User: The target is a UPF0033 domain-containing protein from an Actinomycetes bacterium: MNFSHFLNAKSQKHELRRVIELNCLGMLCPRPIIETAKAISNIQSGEQIKLNSDDPATWFDLKAWSRMTRNNVAKISEVEFLITKEN

The starting antibody Fv, with heavy (HC) and light (LC) chains each numbered sequentially, is: VH: EVKLVESGGGVVQPGGSRKLSCAASGFTFSDYVIAWVRQAPGKGPEWVTFIIVEIDFIYYADTVTGRFTISRENAKNTLHLEMSSLRSEDTAMYYCTRLPIGDRDYHGMDVWGAGTTVTVSS VL: DIVLTQSPASLAVSLGQRATISCRASESESSILSSYLQWFQQKPGQPPRLLIHGASNLASGVPARFSGSGSGTDFSLNIHPVEEDDFAMYFCQQSTFDTMTFGGGTKLEIK

Predicted starting complex, target first:
Amino acid sequence: MNFSHFLNAKSQKHELRRVIELNCLGMLCPRPIIETAKAISNIQSGEQIKLNSDDPATWFDLKAWSRMTRNNVAKISEVEFLITKEN
Amino acid sequence: EVKLVESGGGVVQPGGSRKLSCAASGFTFSDYVIAWVRQAPGKGPEWVTFIIVEIDFIYYADTVTGRFTISRENAKNTLHLEMSSLRSEDTAMYYCTRLPIGDRDYHGMDVWGAGTTVTVSS
Amino acid sequence: DIVLTQSPASLAVSLGQRATISCRASESESSILSSYLQWFQQKPGQPPRLLIHGASNLASGVPARFSGSGSGTDFSLNIHPVEEDDFAMYFCQQSTFDTMTFGGGTKLEIK
């Protein structure tokens, strides 16, 4: 499969969910949010983006973006975030 | 060369509406965050709203949410700030300003317009 | 929300001397503030002019007598030597989190 330079299909229970890995390490905000917004326009509802970003402002900006766009975001670590497309 | 020009200010009654414009020239609009910042007489600046033009992401200050709306005039390199339900505390000089978006460098609000005044009075 | 508190509110300085203006942030989550802390100058009837970005980086066209420093929650703008053109209002500003916040301002006056 060759739709994206990202991700293997995520193997789970009864649901297979595409997770696209997005590398934004070394970028300053708002660039990681911009890249997330561009990536999410190319996936289907229920699919996910794993964002790698080491700018400490990333989580705060993602929360604001999540609130405005109604997409789910979760903080996995200080530099890893999971975004689920829900719209 | 690089310019932002605000327009549309004036006197309006409480509860009224007003539409401000920010016209940009000399740069690629979509490479920037554009913000509206207001300044009441004798006060410090207060951020009102911004747009990340590349992705049409708009965020509003709590003080204006639900009353103010940004829109874009795609072909004219112009943003509008549509203000409704105006109150006396909205009286201010309104500036538009730009913020460069870099991958690895932050640069602040480097270009400002001269501003346009909105006065809300009975 | 982050509150930026500037001190002093007004400062009188003789030409050729040093002026130091302080900005303190209410939030201590702020290892990121030094990357996103700006200083502006504003003269009557004019828009703000960017002086310093990222706490210590001189903006284009700004004279080297302006400098910024600080980290964490405490930041300073330093002007040395003060010149006639420097008598103005000065504001700190932050662009972290999902908001942009300005300090209340410091007026620099001729002593």

Expert: All structures and binding outcomes here are computed predictions, not assay measurements.

User: Should LC Y36R + LC F97E be avoided?

Expert: Yes, predicted binding drops. LC Y36 hydrogen-bonds to target D55 and the C29 backbone and rests against A57, while LC F97 lies against target F60. The replacements form salt bridges instead, LC R36 with target D61 and LC E97 with target R67. These apparently cannot repay the loss of the aromatic contacts, and the starting design remains the incumbent.

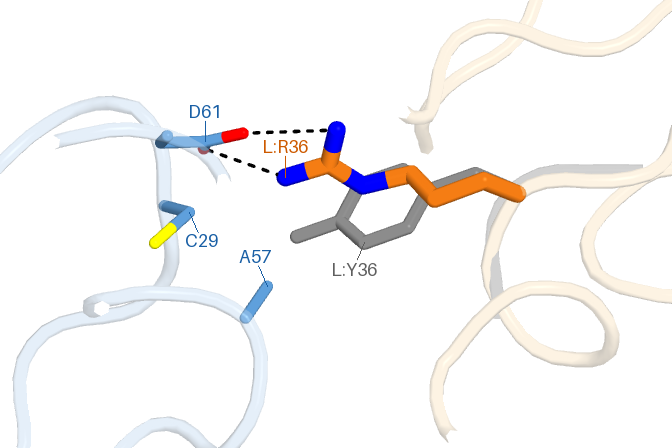
LC Y36R near target C29, A57 and D61, with the old side chain (gray) overlaid on the pose of the new (orange) and target residues in blue. Only one of the repeated predictions is pictured each time, with dashes for its possible hydrogen bonds; the discussion ignores those that don't recur across predictions.

User: Is HC V33Y + HC I55Y + LC F97S going to bind the target worse?

Expert: Yes, it is predicted to be far worse. In the incumbent, HC V33 grazes target P30, HC I55 sits against target I34 and A37, and LC F97 meets target F60. The candidate has no reliable pose, so crowding by the tyrosines and lost packing at the serine are only possible explanations.

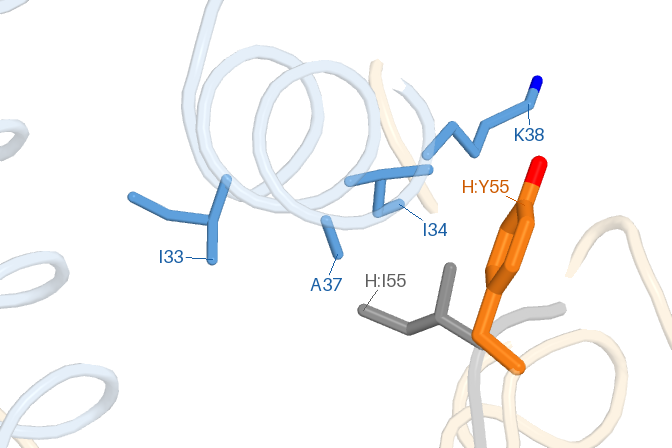
HC I55Y placed on the incumbent's pose, with target I33, I34, A37 and K38.

User: True or false: HC Y106S + LC S95D would outperform the incumbent.

Expert: False, the two are predicted to roughly tie, so the incumbent stays. HC Y106 only brushes target L28 and C29, and neither new residue makes a lasting contact. Changes elsewhere may cancel out: LC F97 gains packing against target A64 and M68, for example, while LC Y36 loses its hydrogen bond to target D55.

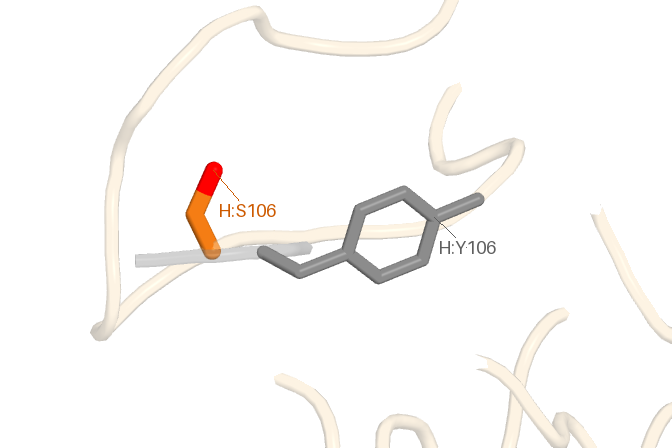
HC Y106S, with the old binder overlaid on the new pose and no target residue near enough to draw.

User: Should HC I58F + HC Y106F be avoided?

Expert: Not necessarily; it is about neutral in the predictions and is not kept. HC I58 skims target M68, HC Y106 skims target L28 and C29, and neither phenylalanine engages the target steadily. Both positions seem too peripheral for these changes to matter much.

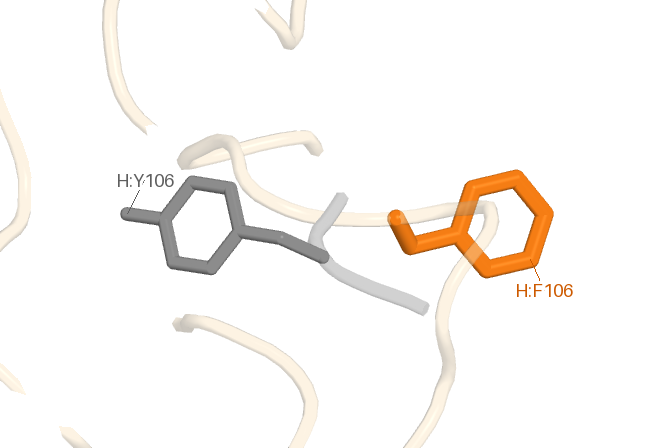
HC Y106F, with the old binder overlaid on the new pose and no target residue in range.

User: Will HC I52R + LC D98P bind worse?

Expert: Yes, much worse by prediction. HC I52 covers target P30 and I34, a nonpolar patch that probably suits arginine poorly. Proline cannot reproduce the salt bridge from LC D98 to target R67, and it restricts the loop's backbone. With no trustworthy pose, either substitution could be responsible.

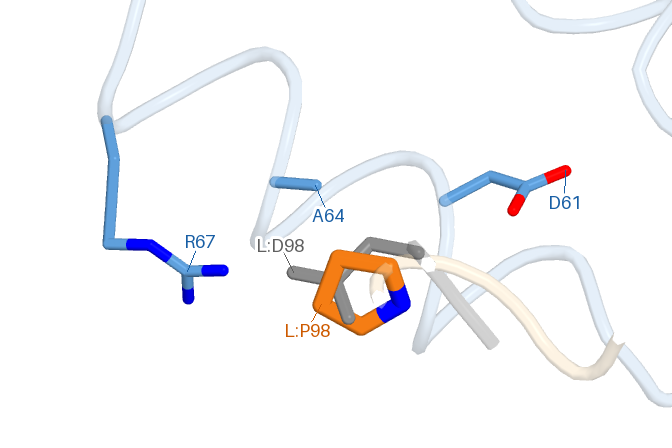
LC D98P with target D61, A64 and R67.

User: True or false: HC I52L + HC R104L + LC I32V would beat the incumbent.

Expert: False, it is expected to underperform. HC L52 still covers target P30 and I34, and LC V32 keeps target P56 and A57 while adding F60. The clearest loss is the hydrogen bond from HC R104 to the target G26 backbone, which a leucine side chain cannot make. That is a plausible cause, though HC I55 also loses contact with target A37.

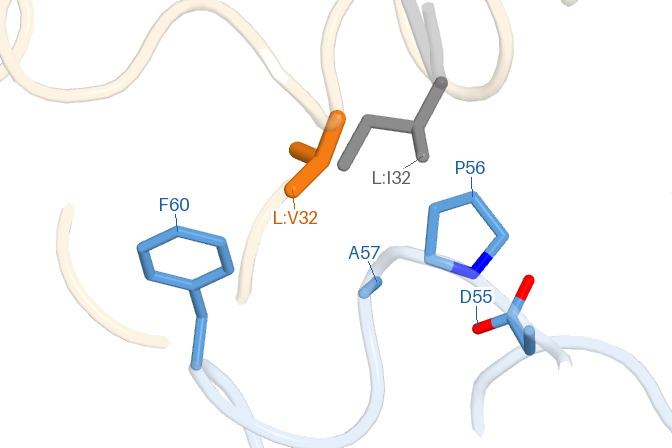
LC I32V with target D55, P56, A57 and F60.

User: Should HC D56N + LC D98S be avoided?

Expert: No, it boosts predicted binding and becomes the incumbent. HC position 56 has no stable contact before or after. LC S98 gives up the salt bridge to target R67 and only grazes F60 and A64, but LC E29 now meets target F60 and LC S31 meets target P56. Shedding negative charge may let the light chain settle more closely, although neither substitution can be credited alone.

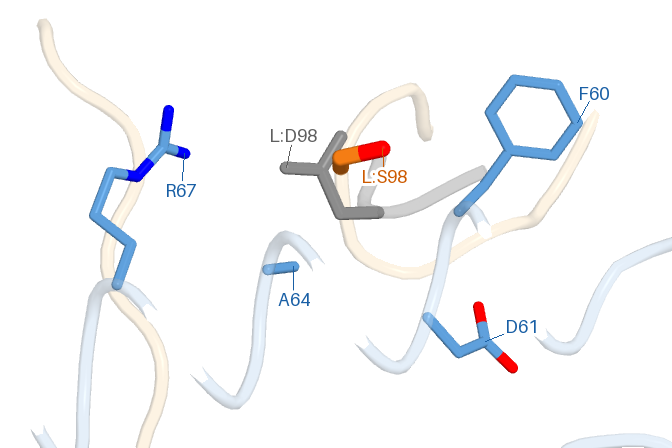
LC D98S with target F60, D61, A64 and R67.

User: Is HC F57W + HC D103W + LC F97K going to bind worse?

Expert: Yes, computed binding is far worse. In the incumbent, HC F57 lies against target W65, M68 and T69, HC D103 pairs with target R31, and LC F97 now contacts target P30, I33 and D61. No dependable pose emerges for the candidate. Added bulk, a lost salt bridge and a charge beside nonpolar residues could all contribute.

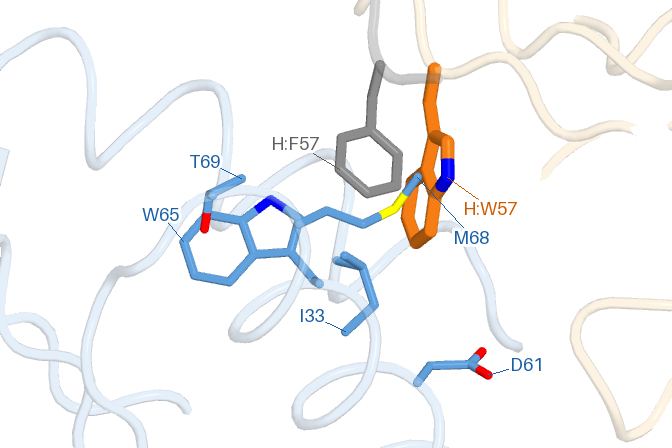
HC F57W with target I33, D61, W65, M68 and T69.

User: True or false: HC G102R + LC S98D would outperform the incumbent.

Expert: False, it is predicted to bind less well. LC D98 restores the salt bridge to target R67, while HC R102 finds no steady partner. Next door, HC D103 loses its backbone hydrogen bond to target L28, and HC R104 its packing against target G26. Glycine may permit a loop shape that arginine does not, or the aspartate may shift the whole pose.

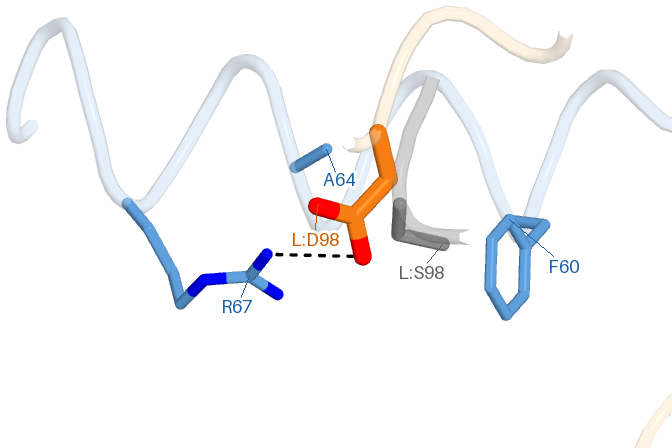
LC S98D with target F60, A64 and R67.

User: Should HC E54I + HC F57Y be avoided?

Expert: Yes, modelled binding falls. HC Y57 keeps the phenylalanine's contacts and adds target A37. HC I54, however, trades salt bridges with target R31 and K38 for packing against I34. Losing the acid between two basic residues seems the likelier cost.

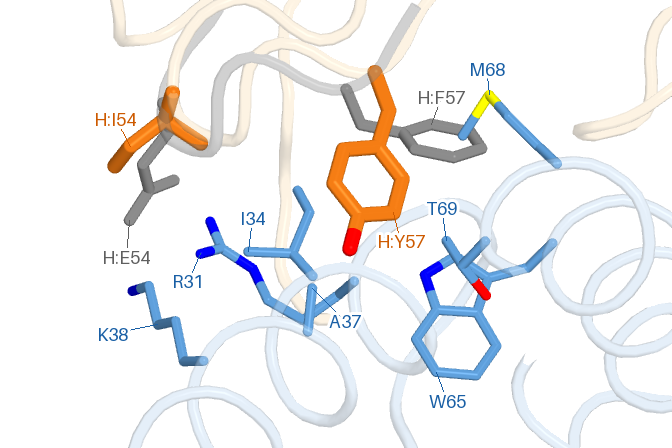
HC E54I + HC F57Y with target R31, I34, A37, K38, W65, M68 and T69.

User: Will HC I58K + LC S31A bind worse?

Expert: No, it is predicted to bind better and is carried forward. The substituted residues explain little, since HC K58 only brushes target M68 and LC A31 touches target P56 less than serine does. The benefit may be indirect: LC S98 gains a hydrogen bond to target D61, and LC F97 reaches target A64. Against that, HC F57 leaves target T69 and HC E54 approaches the like-charged target E35.

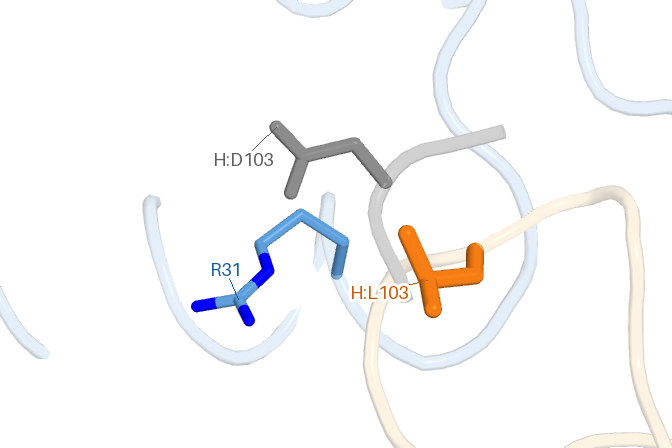
HC D103L, a separate substitution, placed on an earlier design's pose with target R31.

User: True or false: HC E54D + HC I58L + HC D103L would outperform the design it is made from.

Expert: False, it is predicted to fall far short. This candidate belongs just before HC I58K + LC S31A in the order of testing, so its comparison is with the HC D56N + LC D98S design. Aspartate shortens the reach of HC position 54 toward target R31 and K38, and HC L103 removes the other acid paired with R31. HC I58 has only a glancing contact to lose. Weakened charge pairing is a reasonable guess, but there is no reliable pose to confirm it. The incumbent going forward is the one carrying HC I58K + LC S31A.

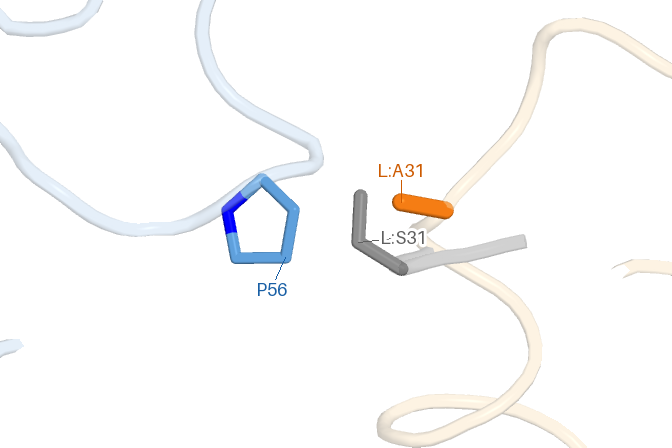
LC S31A with target P56.

User: Should HC F57E + HC D105E + LC F97I be avoided?

Expert: No, predicted binding improves, making this the incumbent. HC E57 stays against target M68 and hydrogen-bonds to W65, whose indole NH can donate to a carboxylate. LC I97 gives up target A64 and W65 but keeps P30, I33 and D61, with a backbone hydrogen bond to D61. HC E105 still only skims target L28. HC I55 gains target A37 and LC T96 gains target C29, so replacing the two rings may allow a closer fit.

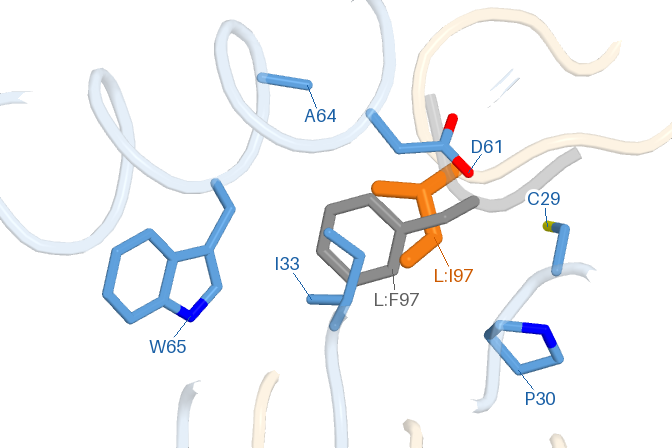
LC F97I with target C29, P30, I33, D61, A64 and W65.

User: Is HC I101L + LC I32W + LC I97N going to bind worse?

Expert: Yes, by a wide predicted margin. All three isoleucines meet largely nonpolar surfaces: HC I101 at target P30 and I34, LC I32 at target P56, A57 and F60, and LC I97 at target P30 and I33. Altering shape, size and polarity together probably spoils that fit, though the candidate's pose is too uncertain to show how.

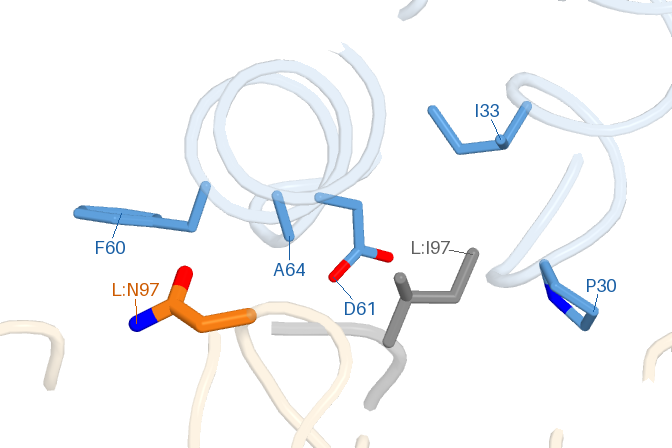
LC I97N placed on the incumbent's pose, with target P30, I33, F60, D61 and A64.

User: True or false: HC Y59R + HC I101G would beat the incumbent.

Expert: False, it is expected to bind much more weakly. HC R59 keeps the tyrosine's contact with target M68. HC G101 makes a backbone hydrogen bond to target R31 but has no side chain to cover P30 and I34. That gap may loosen the surroundings, since HC I55 leaves target A37, HC E57 leaves target M68, and HC D103 loses its backbone bond to target L28.

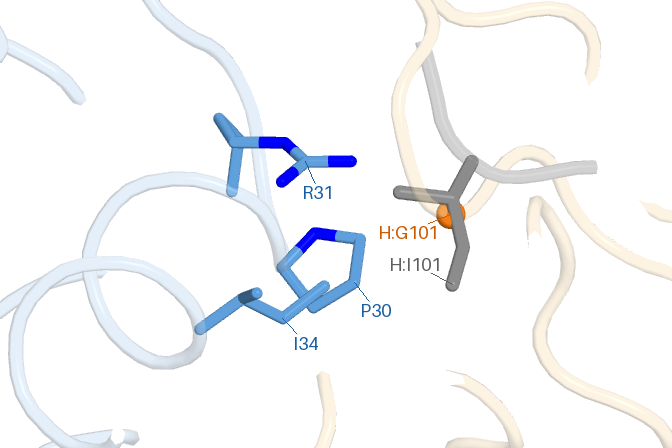
HC I101G with target P30, R31 and I34.

User: Should LC S35A + LC T96L be avoided?

Expert: Yes, computed binding drops. LC S35 has only a faint contact with target P56 to lose. LC T96 rests on target C29, whereas leucine lies against target A57 and D61. LC Y36 loses its own contact with target A57, suggesting that the larger side chain competes for that space.

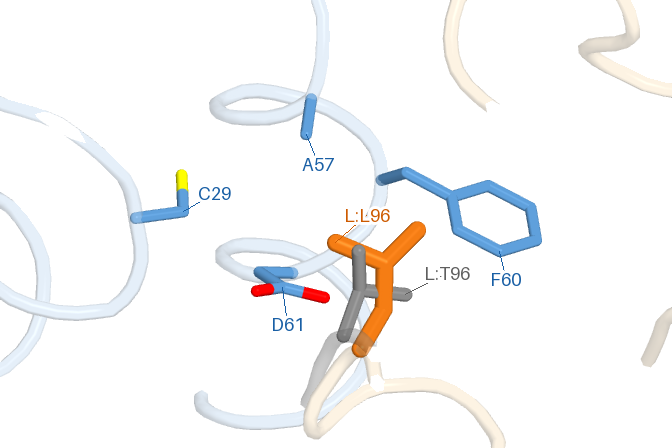
LC T96L with target C29, A57, F60 and D61.

User: Will LC A31S + LC S98D bind worse?

Expert: Yes, far worse in the predictions. LC S31 makes no lasting contact, and LC D98 exchanges serine's hydrogen bonds to target D61 for a salt bridge to R67. Across the interface, HC D103 loses its bonds to target L28 and R31, and HC R104 its packing against target G26. Repulsion between the new aspartate and target D61 may displace the binder.

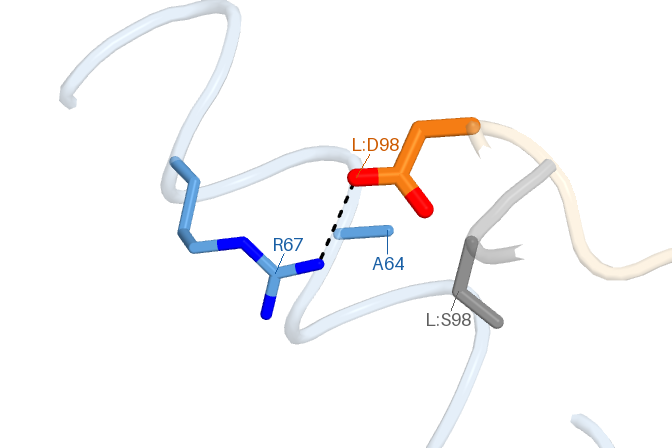
LC S98D near target A64 and R67, with the old binder overlaid on the new pose.

User: Which design is best overall?

Expert: The one carrying HC D56N + HC F57E + HC I58K + HC D105E + LC S31A + LC F97I + LC D98S, which is predicted to bind far better than the start and has a confidently modelled interface: VH: EVKLVESGGGVVQPGGSRKLSCAASGFTFSDYVIAWVRQAPGKGPEWVTFIIVEINEKYYADTVTGRFTISRENAKNTLHLEMSSLRSEDTAMYYCTRLPIGDREYHGMDVWGAGTTVTVSS VL: DIVLTQSPASLAVSLGQRATISCRASESESAILSSYLQWFQQKPGQPPRLLIHGASNLASGVPARFSGSGSGTDFSLNIHPVEEDDFAMYFCQQSTISTMTFGGGTKLEIK

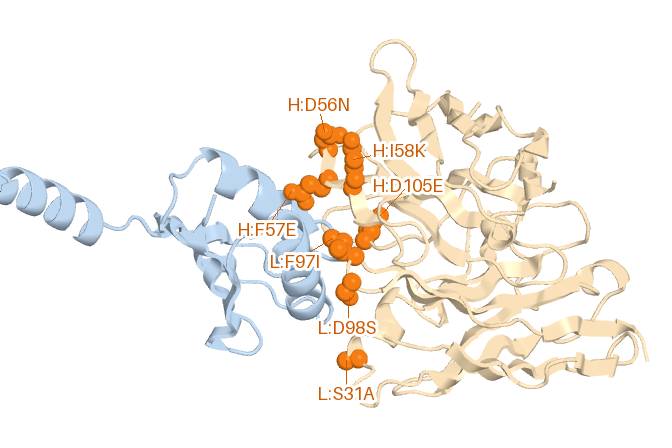
The final complex, with the target pale blue, the binder pale orange and side chains that differ from the start as orange spheres.

User: What does this target want from a binder?

Expert: The predictions favor aliphatic packing flanked by well-placed polar groups, though every candidate combines substitutions, so individual preferences are inferences. Isoleucines at HC 52, 55 and 101 and LC 97 cover target P30, I33, I34 and A37, while LC I32 covers target P56, A57 and F60. The acids HC E54 and HC D103 pair with target R31, and HC E54 also reaches target K38. HC D103, HC R104 and LC Y36 hydrogen-bond to the target backbone at L28, L25 and C29. HC E57 bonds to target W65, and a small, neutral LC S98 bonds to target D61.

The predictions disfavor combinations that remove the acids facing target R31, replace HC R104 or LC Y36, enlarge LC T96, or put charged, bulky or very small residues in place of the packing isoleucines. They also disfavor aspartate at LC 98 despite its salt bridge to target R67, so a new charge pair seems worthwhile only if the surrounding contacts survive.